The target was the bacterial RNA-binding protein KhpA.

Target sequence: MNELRELIEYIVKALVDNPEKVEVKEIAGEKSIIYELKVGEGDLGKVIGKEGRTAKAVRTIITAAAMKQGKRTVLEILE

Starting nanobody sequence: QVQLQESGGGSVQAGGSLRLSCVASGSIRRVDLMDWYRQAPGKQRELVAGIDVNGITIYGDFVKGRFTISRDNAKNTVYLQMDSLKPEDTAVYYCAAVAEIGPKPVRDYWGHGTQVTVSS

Predicted starting complex, target first:
């Protein structure tokens, strides 16, 4: 699942002002993966977007991509 | 420990509707994922629908808009509304969850299943 973590990083780094501060932690279970995302100071709003629309889009893409590999995922955005 | 209990299964005629429920109980800090899977005799278990803690949903390709998953976080309950049922939907439907008991770890849980039978 390194490809999925890299996909999250790629998308999020394109959205933020401080891509070098983007961190994605992976917590793997048997059929599930939890991704914990941290971004730099002031970048949280850029990942979440107006009315949360950006975060929903990112979560939707990652969920669909993981499902092709038979995995269920949750993307958590940490403060 | 977490226990999952399905309900709402039964027999219906083709074109009918059923609503499945699954309640998660036990020492639960948070339920990250709640999903429905199904398995017909001689076939592999397949995802029907899933919903995560952030409300993101996913459906198996065969669903074609006929089913709707929802959850009530206050009750740790997931629902599957199944409309326009077809005989090929006949299967045992299983609730599955990914839940956090303490700070960590995250664990996968499965219910015992509920039978859904759709007659021609």
């Amino acid at each position: 699942m390194n490809e999925l973590r890299e996909l999250i990083e790629y998308i999020v780094k394109a959205l933020v002002d401080n891509p070098e501060k983007v961190e994605v932690k992976e917590i793997a279970g048997e059929k599930s993966i939890i991704y914990e995302l941290k971004v730099g100071e002031g970048d949280l709003g850029k990942v979440i977007g107006k009315e949360g629309r950006t975060a929903k889009a990112v979560r939707t893409i990652i969920t669909a991509a993981a499902m092709k590999q038979g995995k269920r995922t949750v993307l958590e955005i940490l403060e | 420990q977490v226990q999952l209990q399905e309900s709402g299964g039964g027999s219906v005629q083709a074109g009918g509707s059923l609503r499945l429920s699954c309640v998660a109980s036990g020492s639960i800090r948070r339920v990250d994922l709640m999903d429905w899977y199904r398995q017909a005799p001689g076939k592999q278990r397949e995802l029907v629908a899933g919903i995560d803690v952030n409300g993101i949903t996913i459906y198996g390709d065969f669903v074609k808009g006929r089913f709707t998953i929802s959850r009530d976080n206050a009750k740790n309950t997931v629902y599957l509304q199944m409309d326009s049922l077809k005989p090929e939907d006949t299967a045992v439907y299983y609730c599955a969850a990914v839940a956090e008991i303490g700070p960590k770890p995250v664990r996968d849980y499965w219910g015992h299943g509920t039978q859904v039978t759709v007659s021609s």

All structures and binding outcomes described here were predicted by computation, and none was measured in an experiment.

Trial 1 combined V53Y and D108A, with residues numbered sequentially along each chain. Binder Val53, in CDR2, grazed target Val74 and Glu76, while binder Asp108, in CDR3, hydrogen-bonded to the backbone of target Lys31, near the like-charged Glu30. In this variant, the binder's predicted hold on the target was far weaker. No reliable binding arrangement emerged. Alanine lacks a hydrogen-bonding side chain, but the bulk of tyrosine may also have mattered.

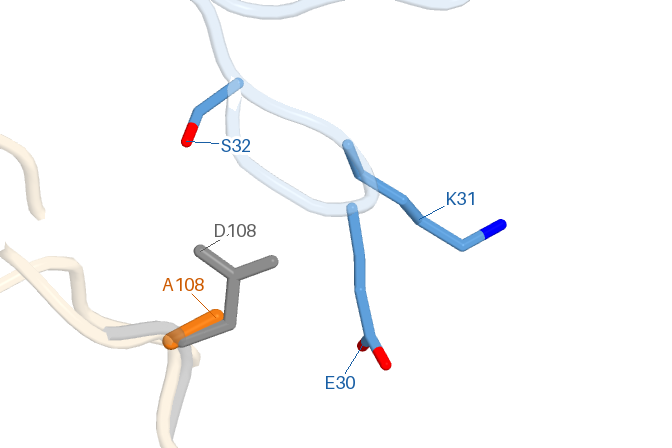
D108A overlaid on the parent pose near target Glu30, Lys31 and Ser32, with the old side chain gray, the new one orange and target residues blue. Each close-up shows one of several predicted models, with close polar atoms joined by dashes; a bond that most other predictions lack is treated as absent in the text.

Trial 2 introduced N54G and I58R into CDR2. Binder Asn54 rested against target Arg59 and hydrogen-bonded to Glu76 and the Leu75 backbone, while binder Ile58 met target helix residues Thr63 and Met67. The predicted effect on binding was strongly unfavorable, and the binder could not be placed with confidence. Removing the amide, or bringing charge to a largely nonpolar contact, could have been responsible.

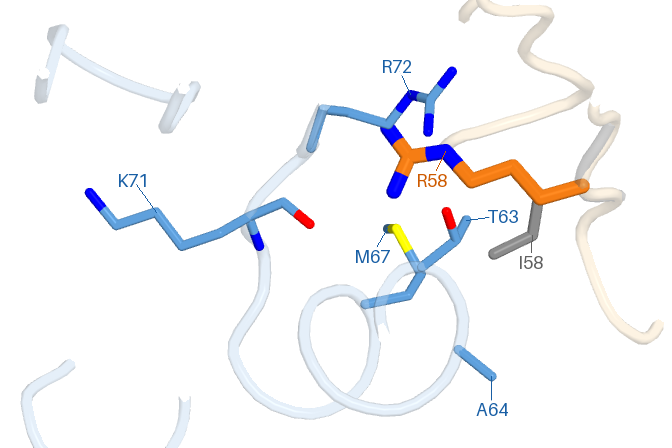
I58R overlaid on the parent pose near target Thr63, Met67 and Arg72.

Trial 3 paired D52G with V106K. Binder Asp52, in CDR2, lightly touched target Arg72, Thr73 and Val74, and binder Val106, in CDR3, lay against target Ile34. The modelled association was disfavored relative to the parent sequence. Binder Lys106 reached target Ile34 and Val74 and formed a salt bridge with Glu76, but binder Gly52 only brushed target Arg72. Among other rearrangements, binder Asn54 lost its contacts with target Arg59 and Leu75. Such losses may have outweighed the new salt bridge.

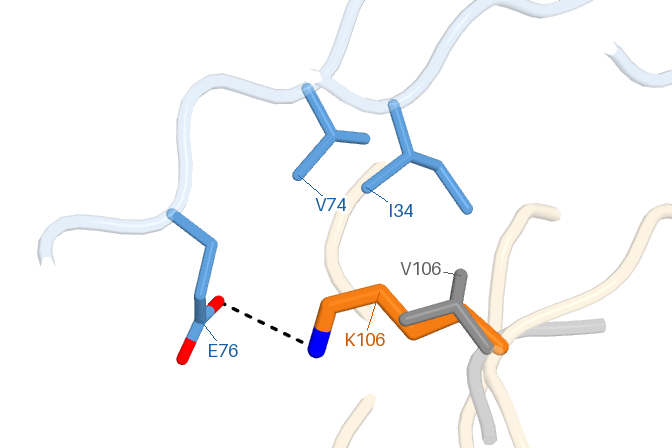
V106K near target Ile34, Val74 and Glu76, with the parent overlaid on the new pose.

Trial 4 made D52T and D108G, replacing the binder aspartates beside target Val74 and the Lys31 backbone, respectively. The variant was predicted to bind far worse and gave no dependable complex. Glycine, like alanine, could not supply the side-chain hydrogen bond, a plausible cause that could not be separated from D52T.

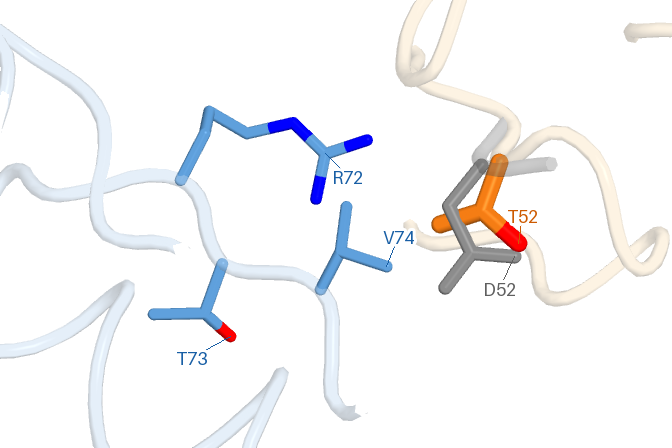
D52T overlaid on the parent pose near target Arg72, Thr73 and Val74.

Trial 5 tested L33Q and I56D. Binder Leu33, in CDR1, contacted target Arg72 and Val74, and binder Ile56, in CDR2, lay along target Lys56, Arg59 and Thr63. The predicted hold was far weaker, with no well-defined placement. Although aspartate might seem suited to these basic neighbors, lysine and arginine have long hydrocarbon stems, which may have favored a nonpolar partner.

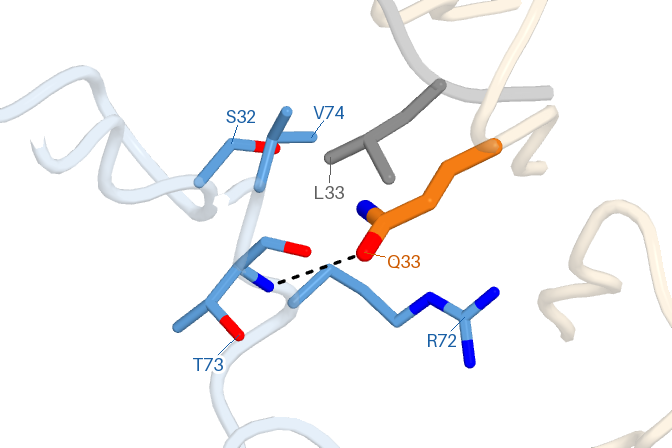
L33Q near target Ser32, Arg72, Thr73 and Val74.

Trial 6 changed CDR3 with V98T and D108Y. Binder Val98 sat against target Ser32, and binder Asp108 bonded to the target Lys31 backbone. The computed effect on binding was strongly unfavorable. The geometry was too uncertain to assign contacts, although losing the carboxylate was again a possible cause.

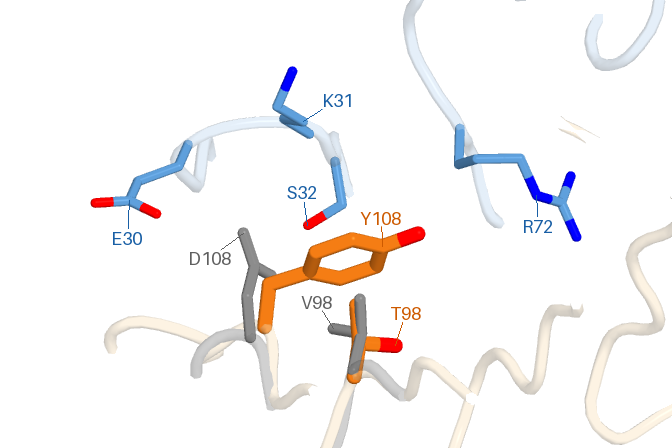
D108Y and V98T overlaid on the parent pose near target Glu30, Lys31, Ser32 and Arg72.

Trial 7 combined L33I and E100Q. Binder Leu33 touched target Arg72 and Val74, whereas binder Glu100, in CDR3, had no persistent partner. The predicted association was favored over the parent sequence, and both mutations were carried forward. Binder Ile33 added contact with target Thr73, while binder Ile58 exchanged target Thr63 for Arg72. Isoleucine, which branches nearer the backbone, may have fitted this target strand more closely. Binder Gln100 made no lasting contact, but removing a negative charge could also have contributed.

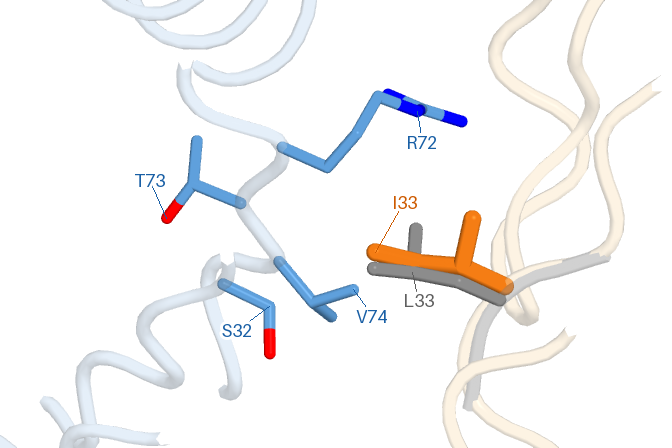
L33I near target Ser32, Arg72, Thr73 and Val74.

Trial 8 introduced D52L and N54E. Binder Asp52 now rested on target Val74, and binder Asn54 engaged target Arg59 and the Leu75 backbone. The variant was predicted to bind far worse than the new parent sequence and had no convincing placement. Glutamate may have been repelled by target Glu76, or leucine may have fitted poorly.

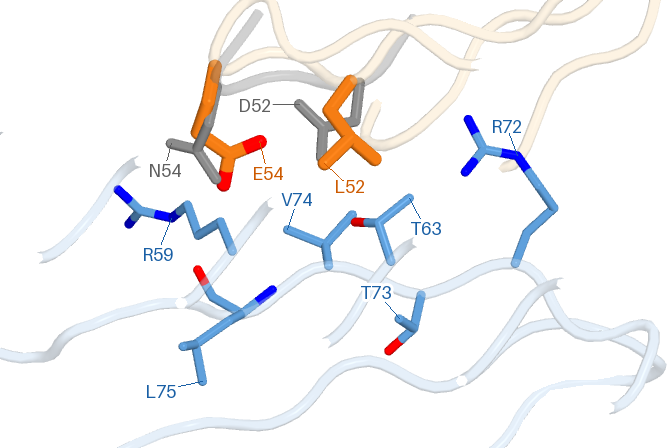
N54E and D52L overlaid on the parent pose near target Arg59, Val74 and Leu75.

Trial 9 made V53M and I58M. Binder Val53 skimmed target Val74, and binder Ile58 contacted target Met67 and Arg72. The modelled hold was far weaker. Yet binder Met58 kept the same partners, and binder Met53 settled against target Val74 and Glu76, so the contacts did not explain the result.

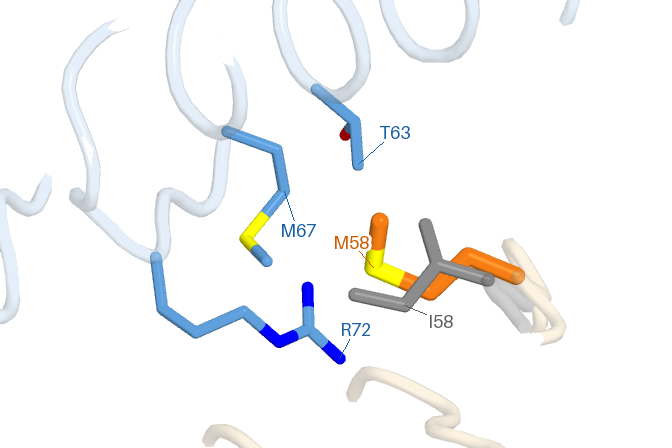
I58M near target Thr63, Met67 and Arg72.

Trial 10 paired D52V with I56S. Binder Asp52 lay against target Val74, and binder Ile56 against target Arg59 and Thr63. The predicted effect was strongly unfavorable, leaving no trustworthy complex. Serine may have been too small and polar to cover the target helix, although every replacement of binder Asp52 had also accompanied a decline.

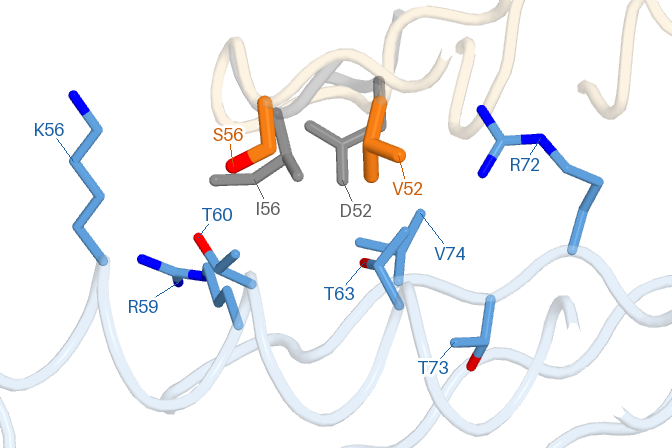
D52V and I56S overlaid on the parent pose near target Lys56, Arg59, Thr63 and Val74.

Trial 11 tested D32H and D108E. Binder Asp32, in CDR1, touched target Ile34 and lay near the like-charged Glu76, while binder Asp108 bonded to the target Lys31 backbone. The computed association was favored over the parent sequence, and both mutations were kept. Binder His32 still touched target Ile34, presumably without the charge repulsion. Binder Glu108 retained the backbone bond, leaned against target Lys31 and added hydrogen bonds to the backbone and side chain of Ser32. Its extra methylene probably let the carboxylate reach this target segment more easily.

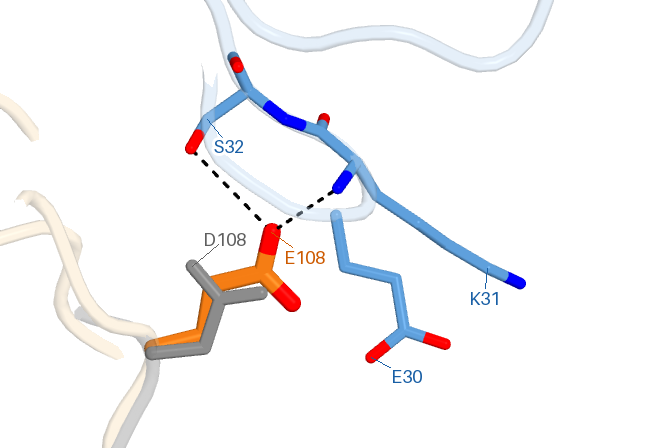
D108E near target Glu30, Lys31 and Ser32.

Trial 12 combined I58V and K104R. Binder Ile58 met target Met67 and Arg72, and binder Lys104, in CDR3, grazed target Ile27. The variant was predicted to bind about as well as the parent sequence, which was retained. Binder Val58 made only light contacts and Arg104 remained peripheral, suggesting that close packing at position 58 was not essential.

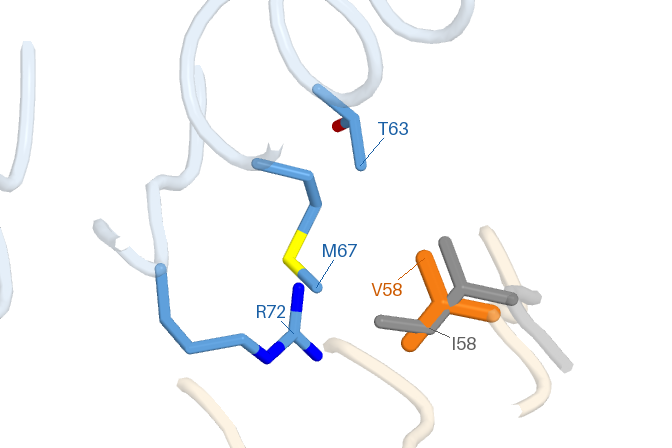
I58V near target Thr63, Met67 and Arg72.

Trial 13 introduced V53I and N54F. Binder Val53 brushed target Val74 and Glu76, and binder Asn54 touched target Arg59 and bonded to the Leu75 backbone. The predicted hold was stronger, and this variant became the parent sequence. Binder Phe54 gave up the hydrogen bond but spread across target Arg59, Val74 and Glu76, while binder Ile53 stayed at the margin. The broad aromatic surface probably more than repaid the lost bond, although neither mutation was tested alone.

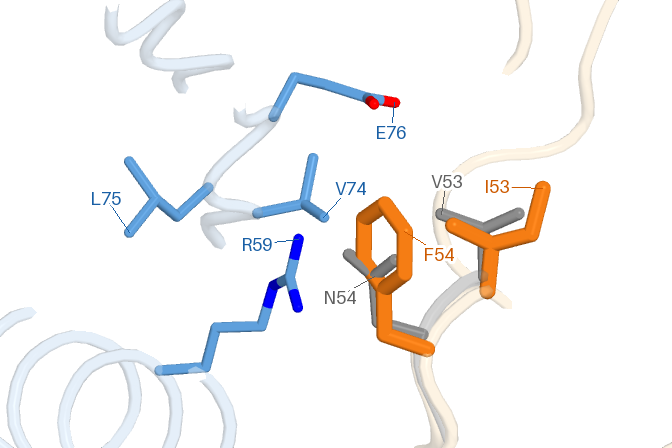
N54F and V53I near target Arg59, Val74, Leu75 and Glu76.

Trial 14 made R29G in CDR1 and G102S in CDR3, at binder positions without persistent target contacts. The predicted effect was essentially null, and neither mutation was kept. Binder Val106 gained contact with target Ala28, but both new residues stayed unengaged, which probably explained the tolerance.

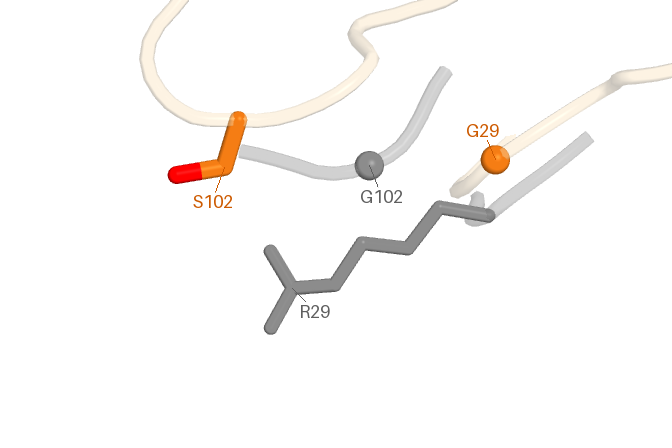
R29G and G102S, with no target residue near enough to be drawn.

Trial 15 paired I33P with the reversion I53V. Binder Ile33 lay on target Arg72 and Thr73, and binder Ile53 skimmed target Val74 and Glu76. The modelled association was strongly disfavored relative to the parent sequence. Binder Pro33 touched target Arg72 and Val74, but binder Val53 disengaged, and binder Asp52 and Phe54 lost contact with target Val74 and Glu76, respectively. Proline's constrained backbone may have disturbed the neighboring loop.

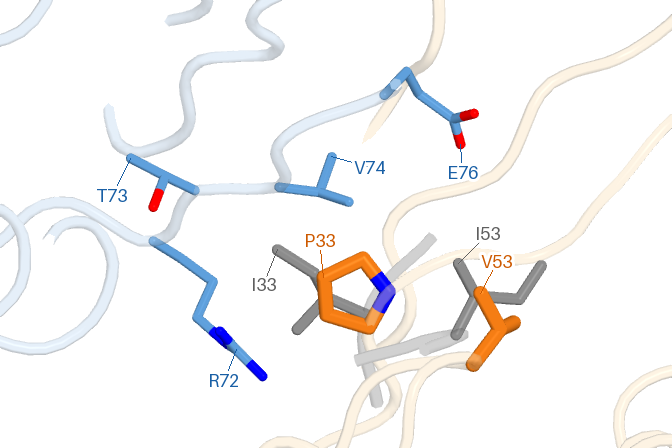
I33P and I53V near target Arg72, Thr73, Val74 and Glu76.

Trial 16 tested the reversions F54N and E108D. Binder Phe54 covered target Arg59, Val74 and Glu76, and binder Glu108 hydrogen-bonded along target Glu30, Lys31 and Ser32. The variant was predicted to bind worse. Binder Asn54 touched only target Arg59, and binder Asp108 lost the hydrogen bonds while remaining near the negative charge of target Glu30. This supported the value of ring surface and side-chain reach without separating them.

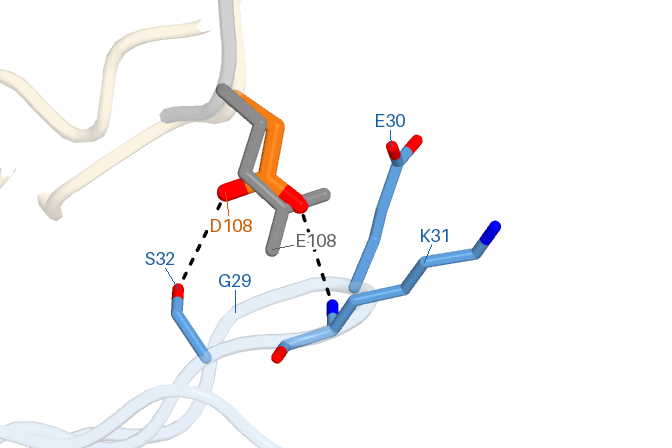
E108D near target Gly29, Glu30, Lys31 and Ser32.

Trial 17 combined I33D and V106M. Binder Ile33 contacted target Arg72 and Thr73, and binder Val106 contacted target Ile27 and Ile34. The predicted hold was far weaker. The binder shifted, its Asp33 forming salt bridges with target Lys31 and Arg72 and its Met106 moving to target Glu76. Binder His32 lost target Ile34 and Glu76, and binder Asp52 lost target Val74. New charge pairs, here and elsewhere, apparently could not replace the original packing.

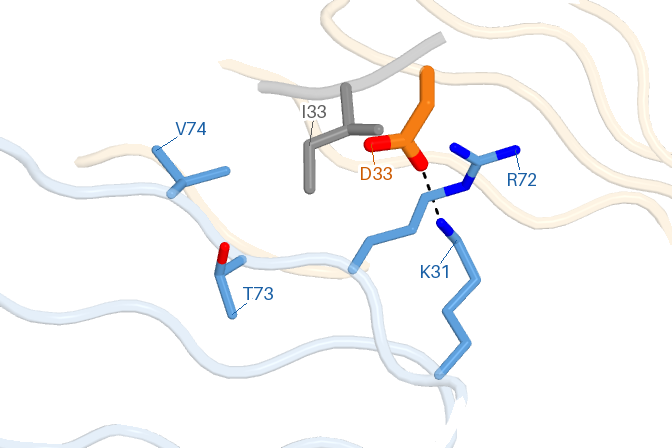
I33D near target Lys31, Arg72, Thr73 and Val74.

The best design overall was that of trial 13, which carried D32H, L33I, V53I, N54F, E100Q and D108E. It was predicted to bind far better than the starting nanobody, with a confidently modelled interface.

Final sequence: QVQLQESGGGSVQAGGSLRLSCVASGSIRRVHIMDWYRQAPGKQRELVAGIDIFGITIYGDFVKGRFTISRDNAKNTVYLQMDSLKPEDTAVYYCAAVAQIGPKPVREYWGHGTQVTVSS

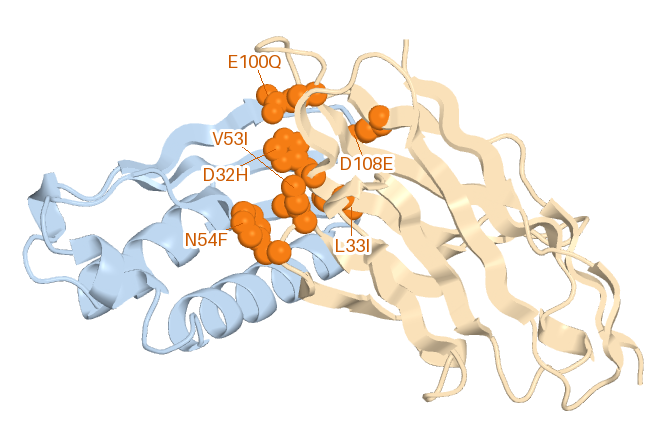
The final complex, with the target pale blue, the binder pale orange and side chains that differ from the start as orange spheres.

The predictions favored a binder that covered the target's strands and adjacent helix with nonpolar side chains of suitable shape. Binder Ile33 lay on target Arg72 and Thr73, the binder's aromatic Phe54 on target Arg59, Val74 and Glu76, and its compact Val106 on target Ile27 and Ile34. Binder Ile56 and Ile58 covered the helix, with valine tolerated at 58, and binder Val98 met target Ser32.

The favored polar groups surrounded this packing. Binder Glu108 was long enough to hydrogen-bond along target Glu30 to Ser32, binder His32 and Arg30 offered target Glu76 a hydrogen bond and a salt bridge, and binder Asp35 paired with target Arg72. Binder Asp52, against target Val74, was best left in place.

The predictions disfavored binders carrying glutamine, aspartate or proline at 33, tyrosine or methionine at 53, glycine or glutamate at 54, small polar residues at 56, long flexible residues at 58 or 106, or no carboxylate at 108. Because mutations always came in pairs, these preferences remained inferences. Added salt bridges did not improve predicted binding when existing contacts were lost along the way.